# Side-chain swaps in a minibinder against a polyketide cyclase family protein

The target is a polyketide cyclase / dehydrase and lipid transport protein from Flavobacteriia.

Target sequence: MVEYSTIVKASLEKVWQHLILKIEKPENFVPGVSDVIILEKNEDFVNRKMTITTPENATTLVEKITFVPYKVRFLLLEHPKFEGYVDNDIKFISENETEMTFTINWKDKTTQFEFDNSEMVKNAVLKTKTFIENN

Starting binder: SKAELRAIFQNFLDFFKEEAKNNPLLKKKLEKFEKAFEKLFGDDSDKIDEDKLKELNGHAADLAKSFMAI

Computed backbone of the complex, before any changes:
């Protein structure tokens, strides 16, 4: 399990609305996302299917997404190799400064091996920060 | 143990070999992983060379990125 935190130059509510937007519009935040399908949505969770395409591969995955005030959890329901979750957490710093933290806890389904996701989580946090600050 | 690590990375290798059959960019990354795999596991020593393990882990993480979305 690894995490990365940054300060976003935006209000708590602005950052939160972007994290909520990411649930149904992940293509604005995550490179290579396409074919987003909301399989089920209610007050407790969203089940989302999507395709991730990189130059190297195309992968379809399903996530159960849950949220409480200032935390969103993306739990893998279906993935060809991995299981686990990602958390997006925010914390008030000041009127125009919000601490945003992503935590990744993904493991190989068969071996339970945990990869070094440190660079990937850092890049995801910084990309999301840039998008929020420019939109 | 080194044997347990080999089994873990062999399972990973087998998965990506199948995925890379028709994808040259993934195959190129897999070749780097395979080379690091042989550097670490290609002798009869039961001691883990930590520098070789770090290299192998780096290539494993690079392959895994193609299957992740966060």

All structures here are computer models, and every effect on binding is predicted from them rather than measured.

## 1. A61S

Binder A61, in helix 3, only grazes target F115 and D116. By the model, the serine mutant is about as likely to bind as the starting design. Its hydroxyl forms a hydrogen bond to the backbone of target D116, which may merely replace a bond to water. The starting design remains the template, the best design so far and the base for the next swap.

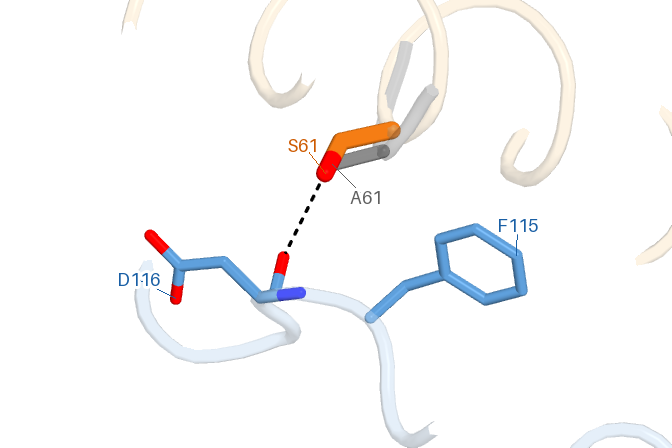
A61S beside target F115 and D116, with the old side chain gray, the new one orange and target residues blue. These views use one predicted model apiece and draw its polar contacts as dashes; the text counts only contacts that most of the models share.

## 2. M68F

M68, in the binder's C-terminal loop, lies against target F82, W106, N117 and M120. The model rates the mutant less likely to bind, so methionine stays. Phenylalanine meets the same residues, while binder F67 adds contacts with target H79, P80 and F82. A flexible chain probably fits this largely hydrophobic site better than a rigid ring.

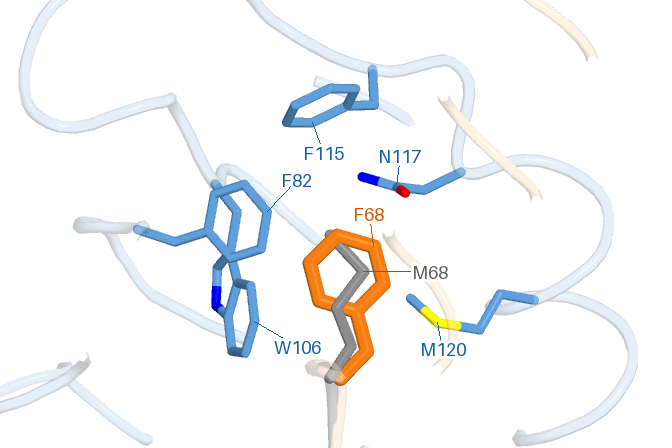
M68F among target F82, W106, F115, N117 and M120.

## 3. L25K

Binder L25, in helix 2, rests on target loop residues P55 and E56. With lysine, the predicted likelihood of binding hardly moves, and the template is unchanged. K25 touches the same pair but forms no salt bridge with E56, so its charge may be left facing water.

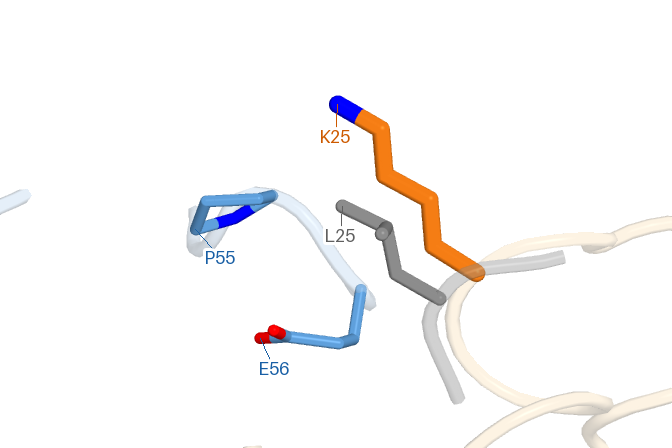
L25K next to target P55 and E56.

## 4. A3E

A3, early in binder helix 1, has no consistent contact with the target. The model finds the mutant about equally likely to bind, and the swap is not kept. Glutamate finds no lasting partner either, presumably because it is too far from the interface.

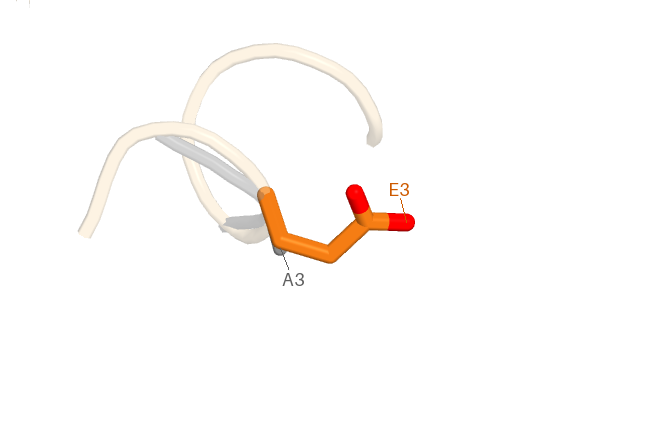
A3E, with no target residue near enough to draw.

## 5. A64Y

Binder A64, in helix 3, sits against the rings of target F82 and F115. Tyrosine makes the design far less likely to bind, by the model, and alanine stays. The mutant cannot be placed reliably on the target, so its contacts are unknown. A plausible cause is that a space suited to a methyl group cannot take a phenol ring.

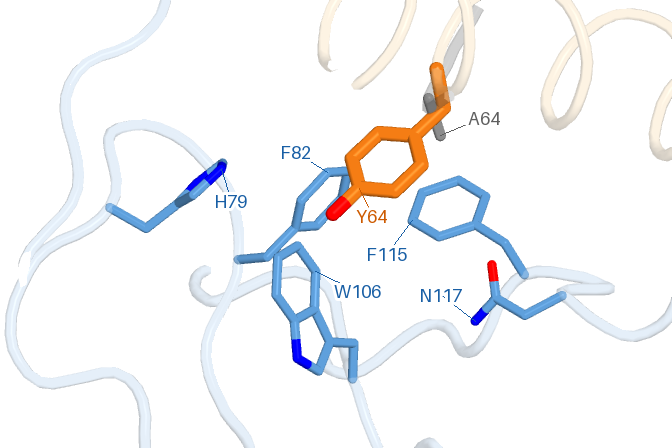
A64Y laid onto the template's pose, with target H79, F82, W106, F115 and N117.

## 6. L25R

Arginine replaces binder L25, the leucine lying against target P55 and E56. Binding is predicted to be about as likely as before, so the template keeps leucine. R25 has the same partners and, like lysine, makes no salt bridge. Simply putting a positive charge near E56 seems to offer little.

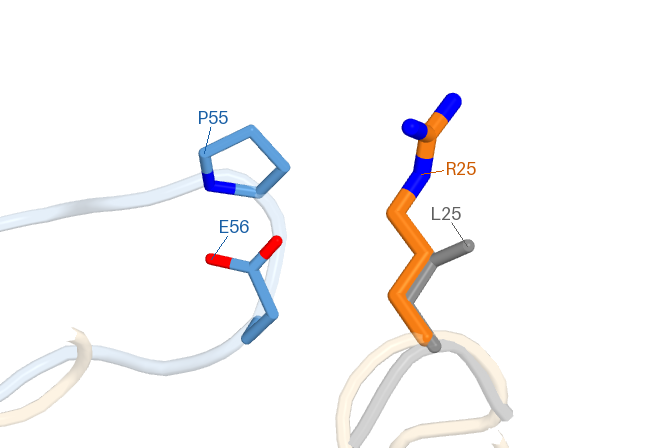
L25R alongside target P55 and E56.

## 7. N23K

N23, in the loop between binder helices 1 and 2, touches target E56 and hydrogen-bonds to its backbone. The model judges the mutant more likely to bind, and it becomes the template.

K23 hydrogen-bonds to target N57 instead. Binder S66 also gains a backbone hydrogen bond to N57, while binder M68 loses contact with target N117. Lysine's longer reach may help secure this target loop from two parts of the binder at once.

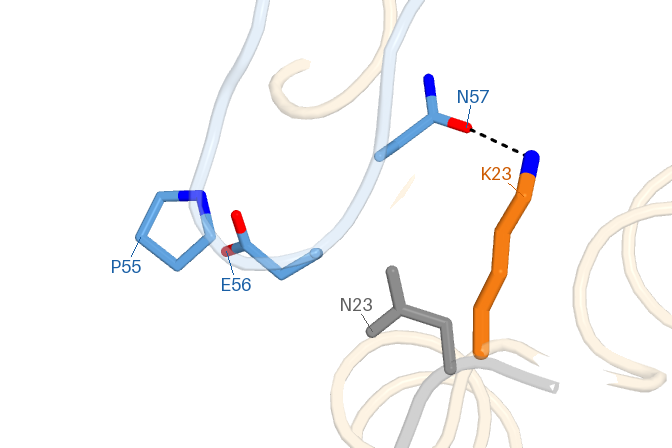
N23K by target P55, E56 and N57.

## 8. N11H

Binder N11, in helix 1, hydrogen-bonds to target K81 and touches T111. Histidine leaves the design less likely to bind in the model and is dropped. H11 keeps both interactions and adds target T110, and binder F12 gains target D108 and F113. However, binder F15 parts from target P80, and binder F67 from target T59. The larger ring may shift how the binder sits, at a cost to contacts farther away.

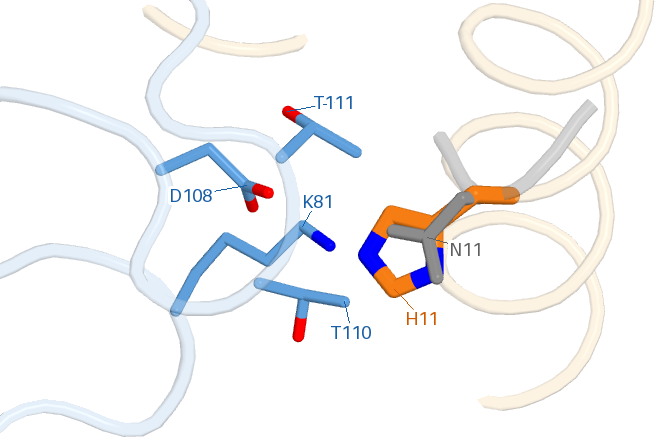
N11H with target K81, D108, T110 and T111.

## 9. I70F

The binder's terminal residue, I70, nestles among target V86, I104, M120, V121 and A124 and makes a backbone hydrogen bond to target K22. By the model, this mutant is more likely to bind, so I70F joins N23K in the template.

The ring keeps target V86, I104 and M120, and exchanges V121, A124 and the K22 bond for W106 and N117. Binder M68 also regains target N117. A broad aromatic side chain probably fills this hydrophobic pocket better, with the tryptophan as a suitable neighbour.

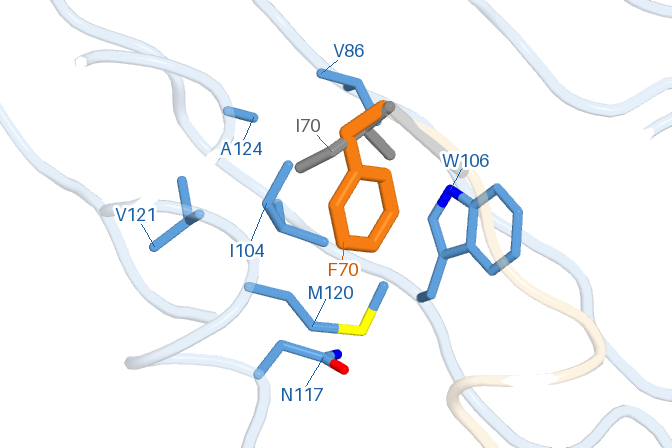
I70F amid target V86, I104, W106, N117, M120, V121 and A124.

## 10. G58A

G58 lies in binder helix 3, without any regular target contact. The predicted chance of binding is essentially level, and glycine remains. A58 does not engage the target either. Alanine generally favors a helix more than glycine does, but any such benefit seems too small to show here.

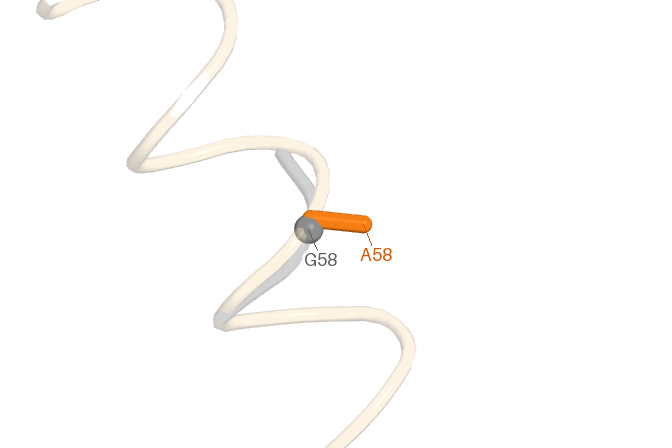
G58A, with no target residue within drawing range.

## 11. A69P

Binder A69, in the terminal loop, touches target I52. The proline mutant comes out of the model less likely to bind and is set aside. P69 reaches target M50, L61 and W106 as well as I52, but the adjacent binder F70 loses target W106 and N117 and picks up A124. Proline's bulk and restricted backbone may pull the phenylalanine out of its preferred position.

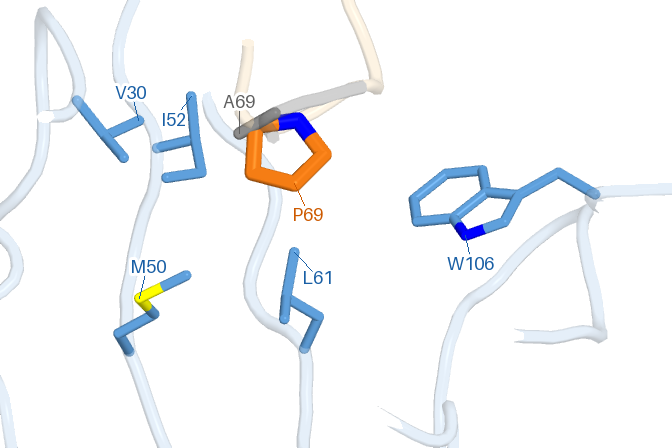
A69P near target V30, M50, I52, L61 and W106.

## 12. L25D

This swap puts an acid in place of binder L25, which contacts target P55 and E56. The model sees binding as about equally likely, and the template stands. The shorter aspartate touches only E56. Since a hydrophobic side chain and either charge fare alike, this is probably a solvent-exposed edge of the interface.

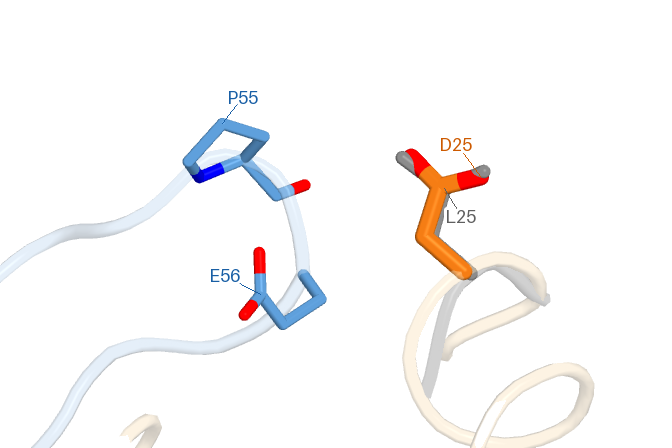
L25D beside target P55 and E56.

## 13. M68F

Binder M68 contacts target F82, W106, N117 and M120, now with binder F70 nearby. On this template, phenylalanine makes binding far less likely according to the model, and it is not adopted.

F68 adds target I104, and binder F67 presses against target H79 and P80. Meanwhile binder F70 gives up target W106 and N117 for V121. The rings at 68 and 70 appear to compete for one pocket, which could explain why the penalty exceeds that seen with I70.

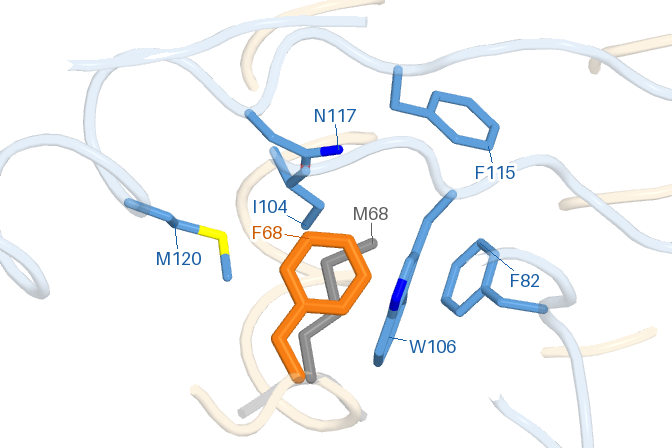
M68F with target F82, I104, W106, F115, N117 and M120.

## 14. S66L

Binder S66, near the end of helix 3, meets the target through a backbone hydrogen bond to N57. With leucine, the design is far more likely to bind, by the model. The template becomes N23K/S66L/I70F.

L66 preserves that bond and lays its side chain against target T54 and E56. Binder F12 also gains target K81, F82 and D108. Lost are the salt bridge from binder K29 to target E56, binder A64's contact with target F82, and binder M68's with target N117. Leucine likely covers nonpolar parts of the target loop that serine leaves open, and the closer fit of F12 may contribute.

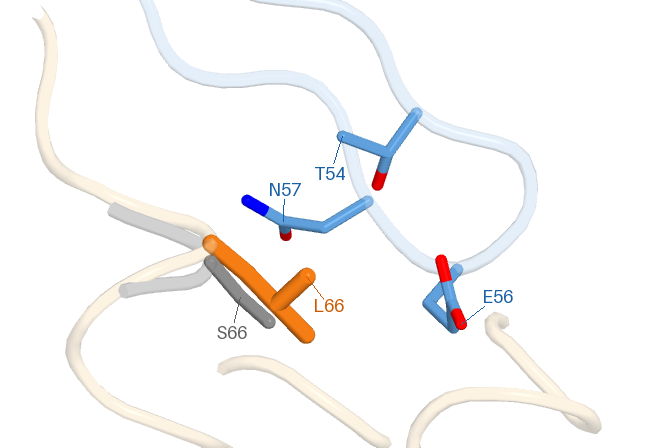
S66L against target T54, E56 and N57.

## 15. A69Q

Glutamine replaces binder A69, whose partner is target I52. The model ranks the mutant far less likely to bind, so alanine is retained. Q69 still touches only I52. Binder F67, M68 and F70 add contacts, but binder F12 loses target K81, F82 and D108. A long polar group may be awkward in these hydrophobic surroundings. Taken with proline, it suggests that extra bulk here unsettles other parts of the interface.

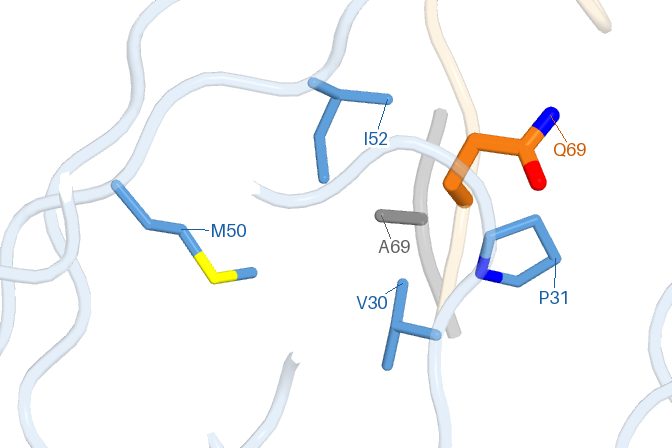
A69Q near target V30, P31, M50 and I52.

## 16. F12W

Binder F12, in helix 1, is surrounded by target K81, F82, D108, F113 and F115. Binding is predicted to be less likely with tryptophan, and the template keeps phenylalanine. W12 hydrogen-bonds to D108 and retains K81, F82 and F115, but loses F113. Binder M68 adds target F115 and N117. The new bond apparently does not make up for a poorer fit of the larger ring.

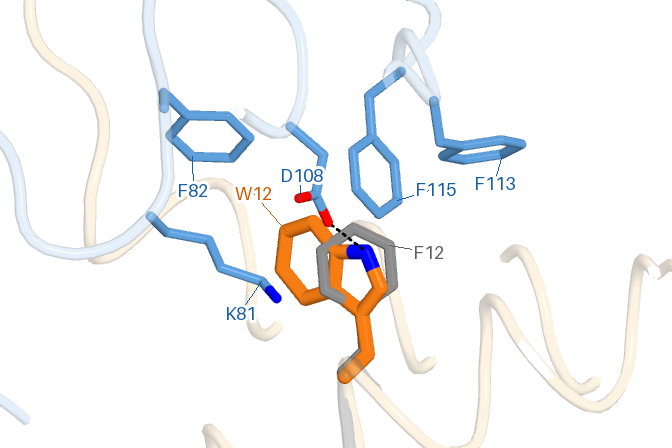
F12W among target K81, F82, D108, F113 and F115.

## 17. F70L

Binder F70 occupies the pocket lined by target V86, I104, W106, N117 and M120. Leucine lowers the modelled likelihood of binding and is not carried forward. Much like the original isoleucine, it touches V121 and A124 in place of W106 and N117. Contacts shift elsewhere too, with binder F12 leaving target F82. Both aliphatic residues trail phenylalanine, which supports a preference for a ring that reaches target W106.

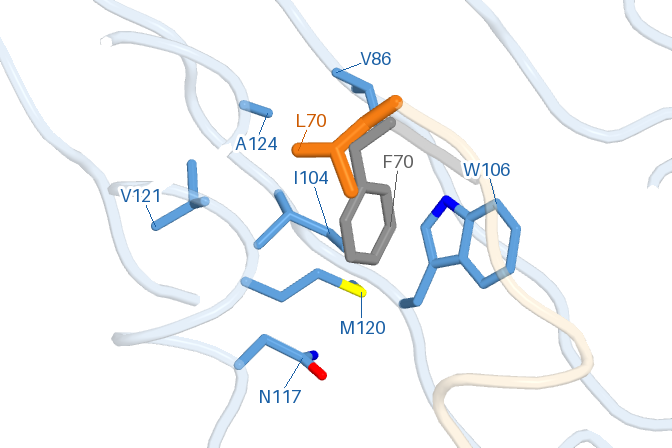
F70L amid target V86, I104, W106, N117, M120, V121 and A124.

## 18. M68F

In the template carrying L66, binder M68 touches target F82, W106 and M120. The mutant is far less likely to bind, by the model, and methionine stays. F68 loses F82 while gaining target I104 and N117. Despite some new contacts elsewhere, binder F12 comes away from target F82, D108 and F113. The swap costs something on each template tested, suggesting that the ring fits only by disturbing other binder residues.

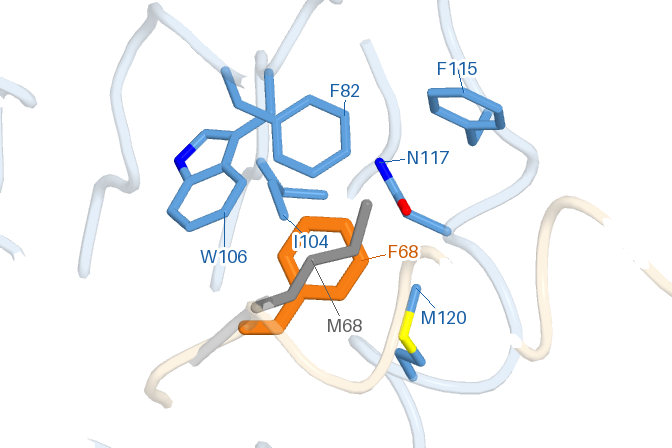
M68F surrounded by target F82, I104, W106, F115, N117 and M120.

## 19. K29N

Binder K29, in helix 2, still lies against target E56, though without its original salt bridge. The model makes the asparagine mutant far less likely to bind, so lysine remains. N29 scarcely reaches E56, binder F12 loses target F82, and binder M68 gains target N117. Lysine's length and charge may both matter near the glutamate, but these modest contact changes do not explain so large a drop.

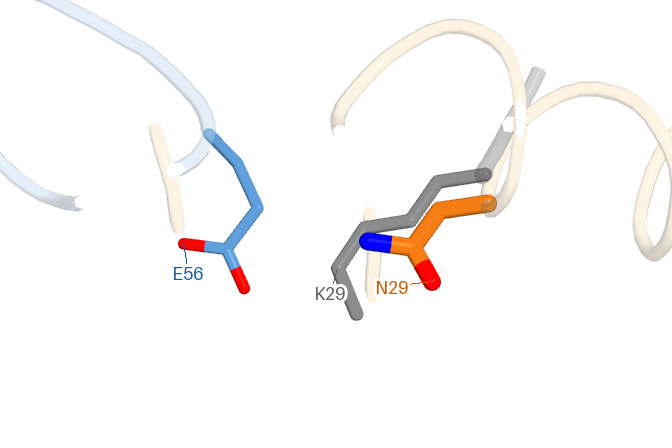
K29N next to target E56.

## The resulting design

The best design is N23K/S66L/I70F. By the model, it is far more likely to bind than the starting binder, and its interface is predicted with confidence.

Final binder: SKAELRAIFQNFLDFFKEEAKNKPLLKKKLEKFEKAFEKLFGDDSDKIDEDKLKELNGHAADLAKLFMAF

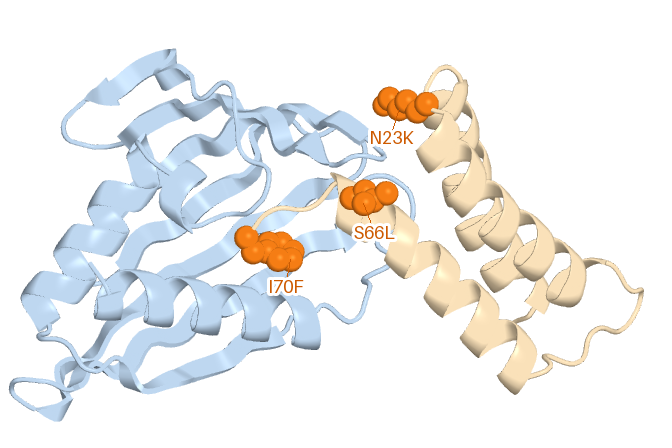
The whole final complex, with the target pale blue, the binder pale orange and side chains that differ from the start as orange spheres.

## What the predictions favor

The predictions favor a hydrophobic binder tail fitted around target W106 and M120, with flexible methionine at 68, small alanine at 69 and aromatic phenylalanine at 70. Binder helix 1 supplies another patch, with F12 against target F82, F113 and F115, and compact, polar N11 bonded to target K81. Binder I8, F15 and F67 also line the interface, but their preferences are untested.

Along target T54 to N57, the favored binder residues are leucine at 66 for nonpolar contact, lysine at 23 to bond with N57, and lysine at 29 beside E56. Binder position 25 accepts either charge, and the swaps at 3, 58 and 61 make little predicted difference.

The model argues against added bulk or rigidity at binder positions 11, 12, 64, 68 and 69, and against trading K29 for a short, neutral side chain. Extra local contacts are a poor guide, because they often come with losses at binder F12 or F70, whose fit the predictions favor preserving.